# Shaping a nanobody against a Flavobacteriales DUF6884 protein

The starting design was a nanobody that laid all three of its CDR loops against a DUF6884 domain-containing protein from Flavobacteriales, covering parts of its helices and strands and a loop tryptophan.

Target sequence: MAKKVYVTYCSAEKSKETKDLPAIDRYESDRIDYVHALAKQDKARFMILSGKFGLLEPSTKIPYYDHLLKAFETNRLGKTVAKQLKQHKGISIVFHSHWIDKDMQVAPYIEVMTDACELAKIPFELMILDEEVSL

Starting nanobody: QVQLVESGGGLVQPGGRLRLSCAASGFTFKIIITQWYRQSPGTERELVAAILKNGQVVDYGDSVKGRFTISRDNAKTTVYLEMNSLKPEDTATYYCSAWTASQQYWGRGTQVTVSS

A model of the two together, with the target as the first chain:
């Protein structure tokens, strides 16, 4: 049975602290915190998909940045994420997001994750968050 | 140039079945999600079903669960909606929608009418 890794996408809201912060602290998002807690509850690993850096452990320190992932970047980022995924054996991805009609900005992240999982030959599942969870 | 074309709609008796098709052409970017929506006059458009490019079915609306099935062919150029046990309440215009990483596209719709 493949070990599940819960993933969710980054947020536009970020701490403006000038020092590098763990990814979980850099992004200011109730959604990210919710998925992190869900992973802990389910005893699953947790990672954050950054539009700039690819897959991040919650503890990975990252600088402040202001970058919106655009459609033309998804091929390159997908290859980066596929490379990261290949470092893990026997895993499957459960990508937690709002439905695309509620948060259209998720579209490029879904493409990155599905492309990366296809390239790395890792099972992918999209899990839709309850509407009550913040963006 | 970019097109989504629905077909397969029509008039059918209650309890009948239809298969809708959505053919995509002219796309230069990958389609990551294909959806079926429906709308009756005076109502809001409602999601019926969705399928990801890897074949995962993401949603079936509660009113159609167990009766409708979304699928795609092996060539991945056409997405289907198999509609069984049709009811008068299923009468609507059915729209195909597709997302690329950047935007959503809509077809023109196909009419399904369930009437005795």
């Amino acid at each position: 049975m493949a070990k599940k890794v819960y993933v969710t996408y980054c947020s536009a809201e970020k701490s403006k602290e000038t020092k590098d912060l763990p990814a979980i602290d850099r992004y200011e998002s109730d959604r990210i915190d919710y998925v992190h807690a869900l992973a802990k509850q389910d005893k699953a690993r947790f990672m954050i998909l950054s539009g700039k850096f690819g897959l991040l452990e919650p503890s990975t320190k990252i600088p402040y940045y202001d970058h919106l992932l655009k459609a033309f970047e998804t091929n390159r980022l997908g290859k980066t994420v596929a490379k990261q995924l290949k470092q893990h054996k026997g895993i499957s991805i459960v990508f937690h997001s709002h439905w695309i009609d509620k948060d259209m900005q998720v579209a490029p992240y879904i493409e990155v994750m599905t492309d990366a999982c296809e390239l790395a030959k890792i099972p992918f599942e999209l899990m839709i968050l309850d509407e009550e969870v913040s963006l | 140039q970019v097109q989504l074309v629905e077909s397969g709609g029509g008039l059918v008796q209650p309890g009948g079945r239809l298969r809708l098709s959505c053919a995509a052409s002219g796309f230069t970017f990958k389609i990551i999600i294909t959806q079926w929506y429906r709308q009756s006059p005076g109502t809001e458009r409602e999601l019926v079903a969705a399928i990801l490019k890897n074949g995962q079915v993401v949603d079936y609306g509660d009113s159609v669960k167990g009766r409708f099935t979304i699928s795609r062919d092996n060539a991945k150029t056409t997405v289907y909606l198999e509609m069984n046990s049709l009811k008068p309440e299923d009468t609507a215009t059915y729209y195909c929608s597709a997302w690329t990483a950047s935007q959503q596209y809509w077809g023109r719709g196909t009419q399904v009418t369930v009437s005795s």

Residues are numbered sequentially along each chain, not by an antibody scheme. All structures were modelled, and every effect comes from comparing predicted interfaces rather than from an experiment.

In CDR1, the binder's Ile32 lay against the target's Ala107, Ile110 and Glu111, and its Ile33 against the target's Trp99 and Ile100. CDR2 covered the target's Phe124, Leu126 and Ile128, while the binder's Lys30 and Lys53 formed salt bridges with the target's Asp115. In CDR3, the binder's own Trp99 rested on the target's Ile100 and Met104.

Each variant changed the nanobody and was compared with the reference, the best design up to that point.

## Around the target's Trp99 and its acidic neighbours

The first variant changed isoleucine 33 to proline, valine 58 to aspartate and serine 102 to glutamate. It was predicted to be strongly deleterious, and no reliable pose emerged. The binder's Val58 had sat on the target's Trp99, Leu126 and Ile128, an oily surface poorly suited to a charge, and proline may have distorted CDR1. The effects could not be separated.

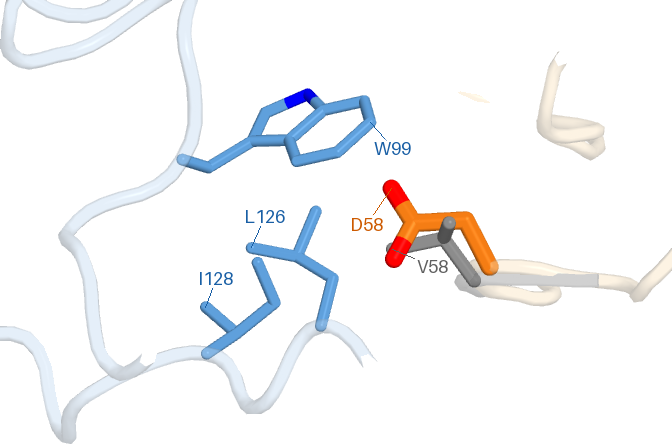
Valine 58 to aspartate, laid onto the earlier pose, with the old side chain in gray, the new one in orange and the target's Trp99, Leu126 and Ile128 in blue. The close-ups each come from a single predicted structure, whose polar contacts are dashed; some don't hold up in repeat predictions, and the text doesn't count them.

Changing isoleucine 33 to tyrosine and serine 102 to valine was predicted to be beneficial. The tyrosine kept isoleucine's contacts with the target's Trp99 and Ile100, reached its Leu126, and hydrogen-bonded to its Asp101 and Ile100 backbone. The valine only grazed the target's Ala71 and Met104. Tyrosine's mix of ring and hydroxyl plausibly suited this partly polar site, though either change could have helped. The pair became the reference.

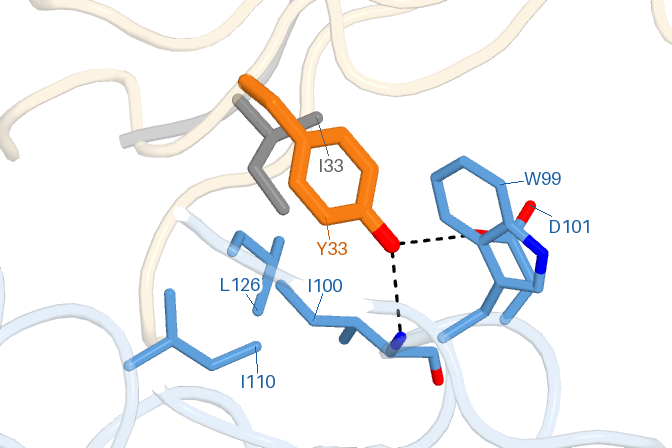
Isoleucine 33 to tyrosine beside the target's Trp99, Ile100, Asp101, Ile110 and Leu126.

Lysine 53 to glutamate came out neutral in the prediction and was not kept. The lysine had leaned on the target's Thr114 and paired with its Asp115, whereas the glutamate sat near the like charge of the target's Glu118. The contacts do not explain why this cost so little.

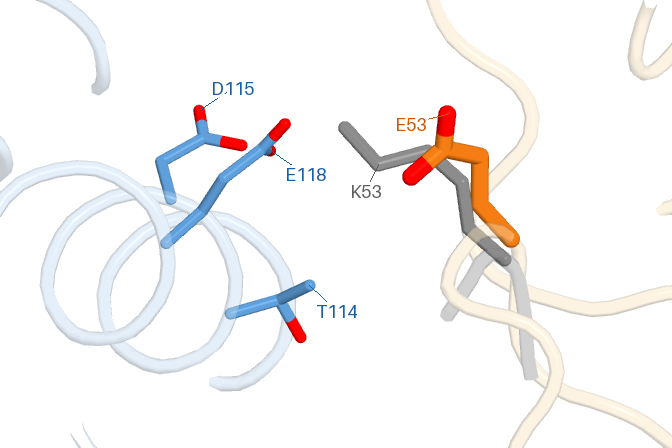
Lysine 53 to glutamate near the target's Thr114, Asp115 and Glu118.

Tyrosine 33 to arginine, aspartate 59 to leucine and tryptophan 99 to leucine were together predicted to be highly deleterious, leaving the binder's placement uncertain. The binder's Tyr33 and Trp99 had both covered the target's Ile100 and hydrogen-bonded to its Asp101, while the binder's Asp59 had touched the target's Trp99. Losing both aromatic rings probably removed much of the central packing.

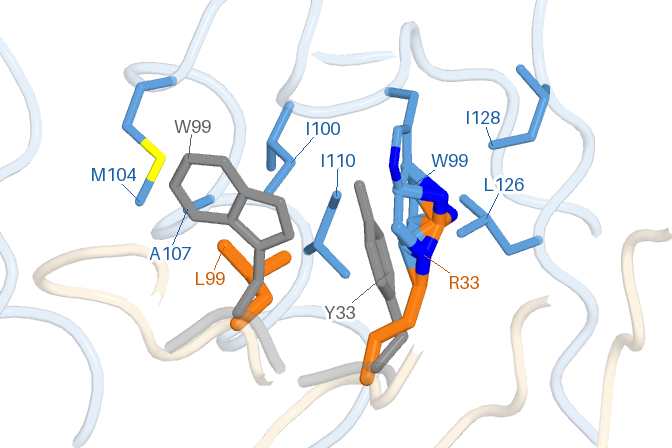
Tyrosine 33 to arginine and tryptophan 99 to leucine, with the target's Trp99, Ile100, Met104 and nearby residues.

On its own, tyrosine 33 to phenylalanine was predicted to be strongly deleterious. The ring still met the target's Trp99 and Ile100, but its hydrogen bonds and its contact with the target's Leu126 disappeared. The binder's Gln35 and Tyr37 also let go of the target's Asp101, and new contacts elsewhere did not compensate. Since only a hydroxyl had been removed, that group seemed to organize the surrounding polar network.

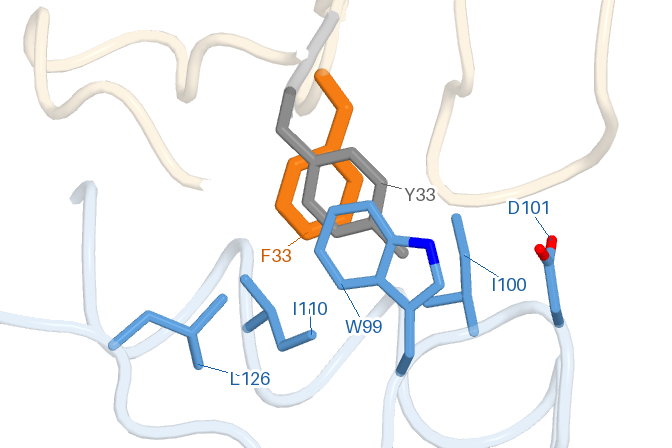
Tyrosine 33 to phenylalanine among the target's Trp99, Ile100, Asp101, Ile110 and Leu126.

## CDR3 and the target's helices

Valine 102 to threonine was predicted to be deleterious. Both side chains merely brushed the target's Ala71 and Met104, so the contacts offered no explanation. The two have similar shapes, which hints that a hydroxyl was less welcome here than a methyl.

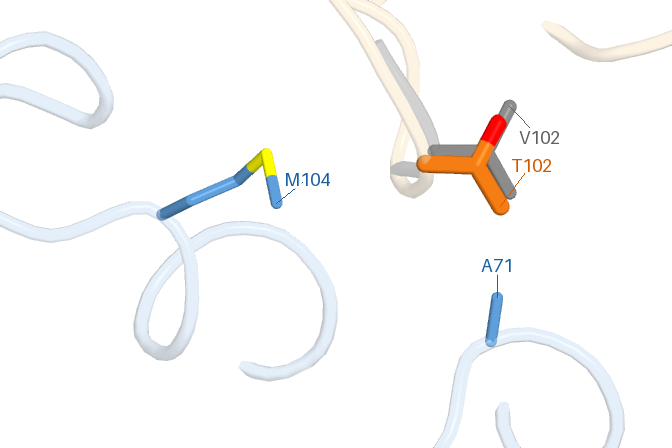
Valine 102 to threonine near the target's Ala71 and Met104.

The prediction for glutamine 35 to isoleucine with alanine 101 to glycine was severely deleterious, with no dependable pose. Isoleucine could not replace the glutamine's hydrogen bond to the target's Asp101, and glycine lacked the methyl that had touched the target's Ala71. Either loss, or a floppier CDR3, might have been responsible.

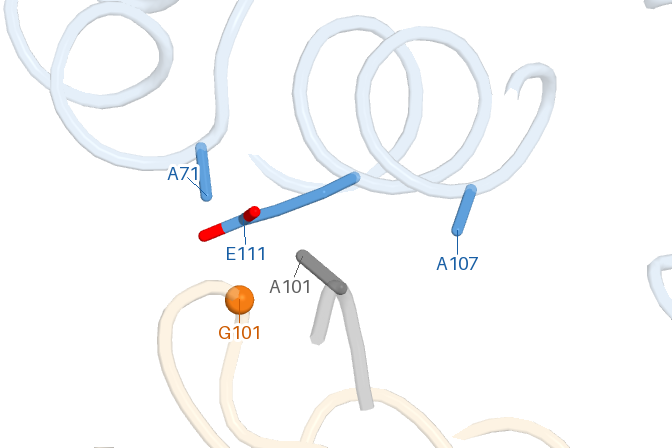
Alanine 101 to glycine facing the target's Ala71, Ala107 and Glu111.

Glutamine 103 to phenylalanine was predicted to be neutral, and the reference stood. The glutamine had only skimmed the target's Met104, and the ring found no lasting partner, suggesting that this position lay outside the working interface.

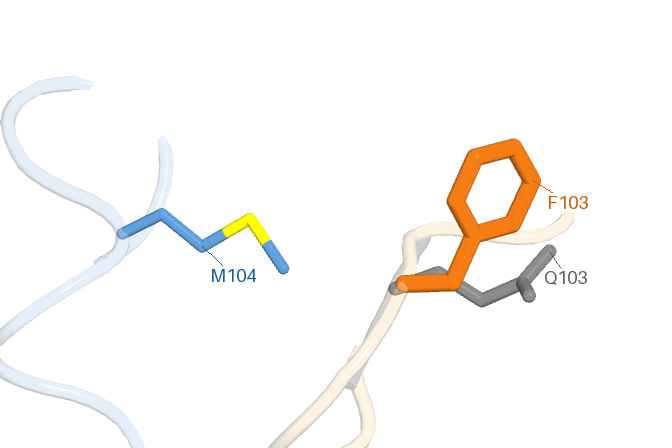
Glutamine 103 to phenylalanine with the target's Met104.

Pairing threonine 100 to serine with valine 102 to tryptophan was predicted to be strongly deleterious. The original residues had made only glancing contacts, threonine with the target's Ala107 and valine with its Ala71 and Met104, yet the variant could not be placed reliably. The tryptophan may have been too bulky, or the threonine may have supported the loop.

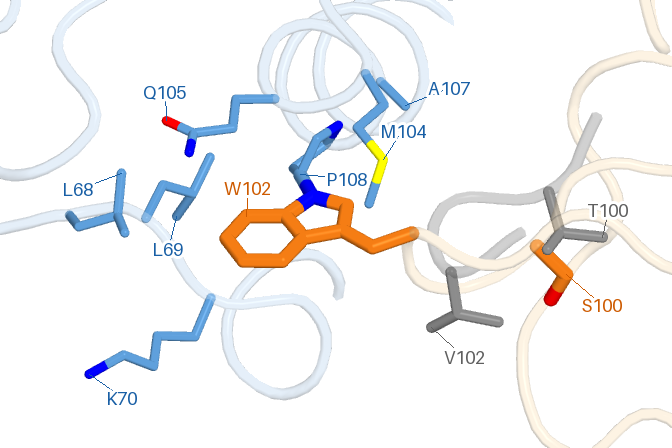
Valine 102 to tryptophan and threonine 100 to serine near the target's Leu68, Leu69, Lys70, Met104, Ala107 and Pro108.

The next variant combined lysine 30 to tyrosine, lysine 53 to arginine and threonine 100 to methionine. This was predicted to be highly deleterious and gave no trustworthy pose. Both lysines had paired with the target's Asp115, and only position 53 kept its charge. Methionine added length where threonine had just reached the target's Ala107. No single cause could be assigned.

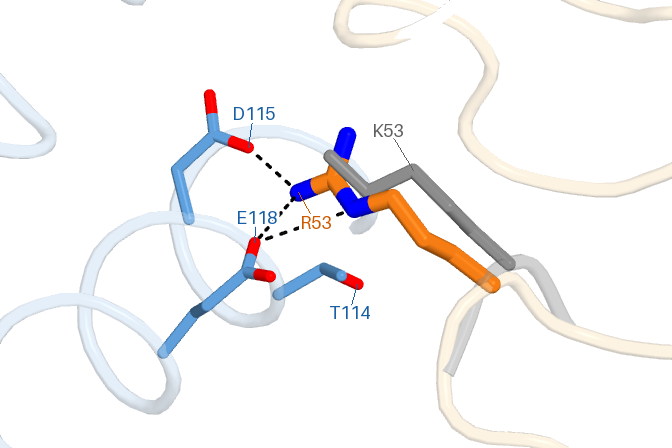
Lysine 53 to arginine beside the target's Thr114, Asp115 and Glu118.

Alanine 101 to tyrosine was predicted to be strongly deleterious. The ring kept alanine's contact with the target's Ala71 and added its Pro108, and the binder's Lys30 and Lys53 gained salt bridges to the target's Glu111. However, the binder's Tyr33 lost the target's Asp101 and Leu126. The larger side chain apparently shifted the nanobody, trading central contacts for peripheral ones.

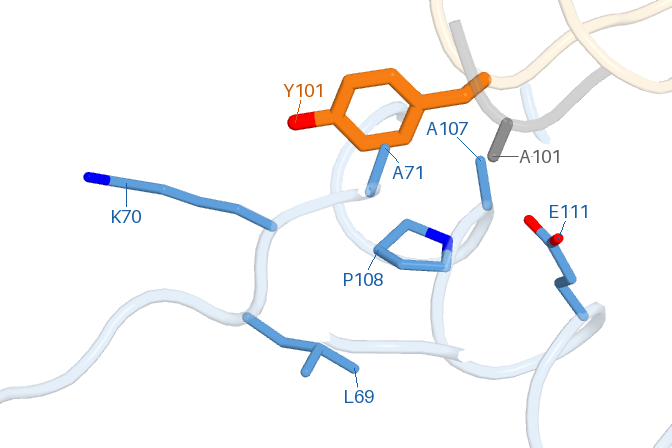
Alanine 101 to tyrosine against the target's Ala71, Ala107, Pro108 and Glu111.

## The target's strands and the helical rim

Lysine 30 to histidine, valine 58 to isoleucine and valine 102 to leucine were jointly predicted to be beneficial, and all three entered the reference. Histidine gave up the salt bridge to the target's Asp115. Isoleucine covered the same target residues as valine, Trp99, Leu126 and Ile128, while leucine settled onto the target's Ala71. Fuller hydrophobic packing was a plausible source of the gain.

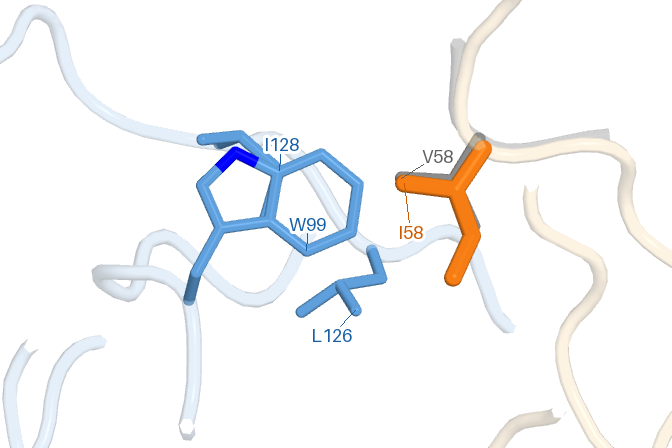
Valine 58 to isoleucine over the target's Trp99, Leu126 and Ile128.

A variant with histidine 30 to glycine, tyrosine 33 to leucine and alanine 101 to proline was predicted to be severely deleterious. Glycine lost histidine's faint contacts, while proline kept alanine's and added the target's Glu111. Leucine still touched the target's Trp99 and Ile100 but lacked tyrosine's hydrogen bonds, and the binder's Gln35 lost the target's Asp101. This echoed the phenylalanine result, although the other changes may have contributed.

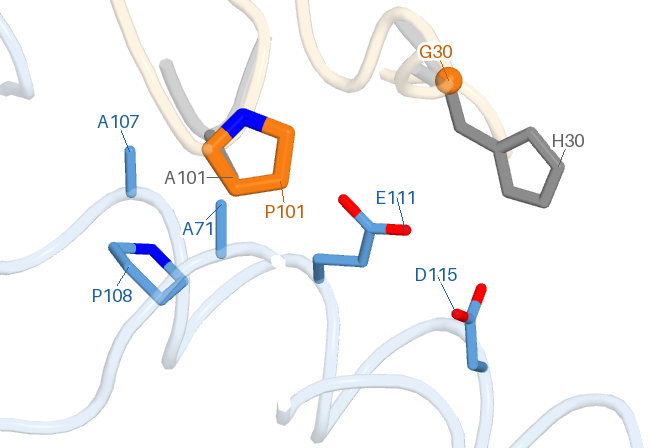
Alanine 101 to proline and histidine 30 to glycine, with the target's Ala71, Ala107, Pro108, Glu111 and Asp115.

For leucine 52 to tyrosine, the predicted effect was strongly deleterious, and the pose became unreliable. The leucine had nestled against the target's Thr114, Phe124 and Leu126. A longer, rigid ring with a polar tip probably did not fit that space.

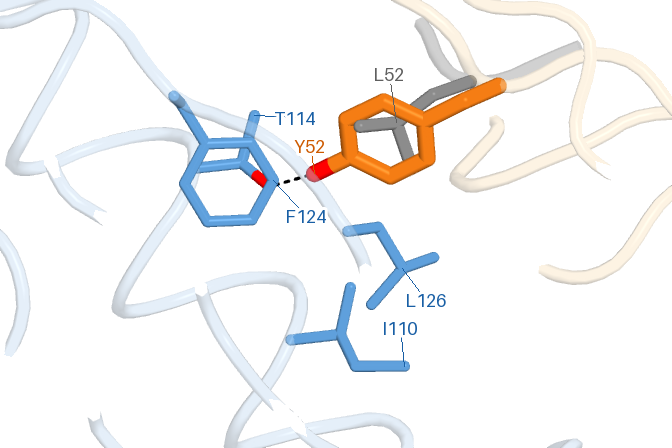
Leucine 52 to tyrosine among the target's Ile110, Thr114, Phe124 and Leu126.

Returning leucine 102 to valine was predicted to be neutral, so leucine stayed. Packing against the target's Ala71 faded to a light touch on its Ala71 and Met104. The earlier three-change gain therefore probably owed more to binder position 30, position 58 or both.

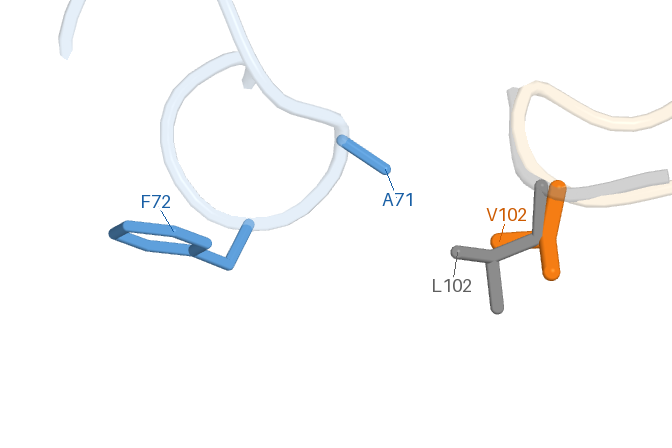
Leucine 102 to valine near the target's Ala71 and Phe72.

Histidine 30 to arginine was predicted to be beneficial and was carried forward. Histidine had hardly reached the target's Glu111 and Asp115. Arginine formed a salt bridge with that glutamate and a hydrogen bond to the backbone of the target's Ala71. Its long reach and broad charged tip likely let it serve both partners.

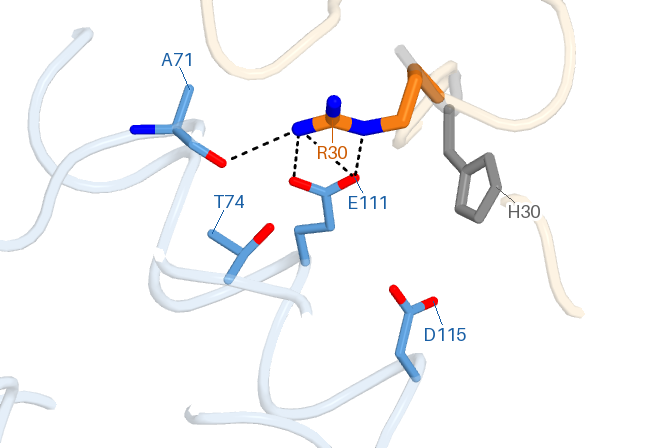
Histidine 30 to arginine with the target's Ala71, Thr74, Glu111 and Asp115.

## Back around the target's Trp99 and Asp101

Together, alanine 50 to proline and threonine 100 to isoleucine were predicted to be highly deleterious, and no convincing pose was found. The alanine had rested on the target's Trp99, and the threonine had grazed its Ala107. Proline may have disrupted the strand leading into CDR2, but neither change was tried alone.

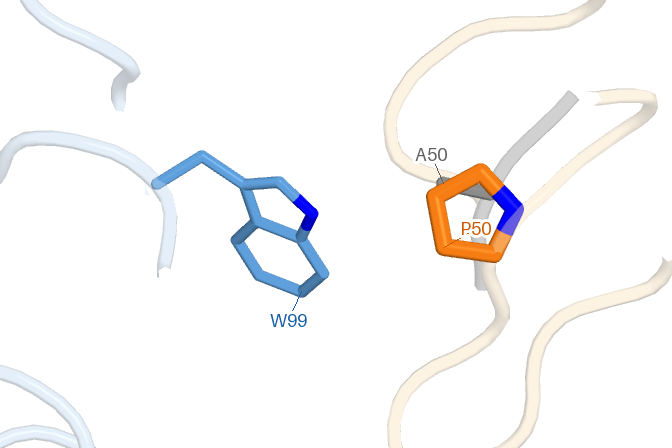
Alanine 50 to proline next to the target's Trp99.

Changing glutamine 35 to lysine and tryptophan 99 to glycine was predicted to be deleterious. Lysine lost glutamine's hydrogen bond to the target's Asp101 and formed no salt bridge, despite its complementary charge. Glycine gave up tryptophan's hold on the target's Ile100, Asp101 and Met104, and the binder's Tyr33 lost its hydrogen bonds. New contacts elsewhere apparently could not make up for the weakened centre.

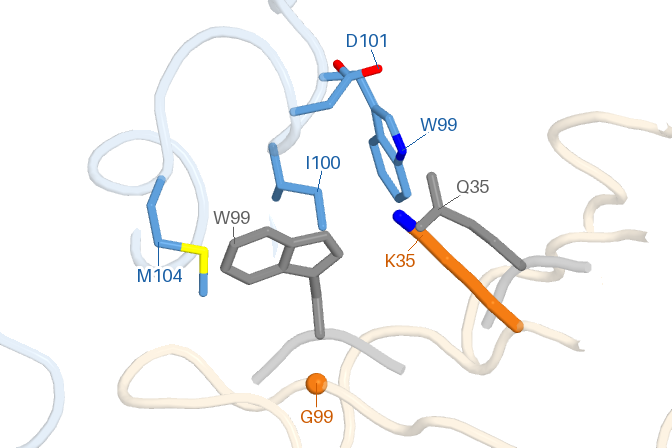
Tryptophan 99 to glycine and glutamine 35 to lysine facing the target's Trp99, Ile100, Asp101 and Met104.

## What this target wants from a binder

The best design carried Arg30, Tyr33, Ile58 and Leu102 in place of the starting residues. It was predicted to be far better than the start, with a confidently modelled interface.

Final nanobody: QVQLVESGGGLVQPGGRLRLSCAASGFTFRIIYTQWYRQSPGTERELVAAILKNGQVIDYGDSVKGRFTISRDNAKTTVYLEMNSLKPEDTATYYCSAWTALQQYWGRGTQVTVSS

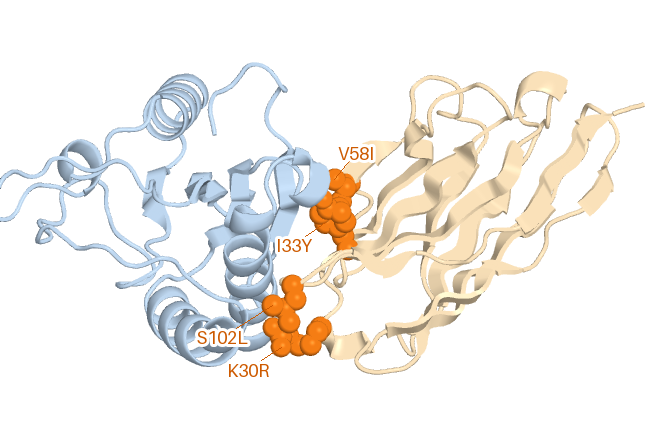
The final complex, with the target in pale blue, the binder in pale orange and side chains that differ from the start as orange spheres.

The predictions favored a hydrophobic centre secured by hydrogen bonds. The binder's Tyr33 mattered most clearly, packing on the target's Trp99 and Ile100 and joining the binder's Gln35, Tyr37 and Trp99 around the target's Asp101. Beside it, the binder's Ile32, Leu52 and Ile58 supplied aliphatic packing on the helix and strands. At the rim, the predictions preferred arginine at binder position 30, a small alanine at 101, and valine or leucine at 102. Binder positions 53 and 103 tolerated the single changes tried.

The predictions argued against removing the hydroxyl at binder position 33, putting tyrosine at 52 or 101, or putting threonine at 102. Variants that introduced proline or replaced the binder's Gln35, Trp99 or Thr100 also fared poorly, though always alongside other changes.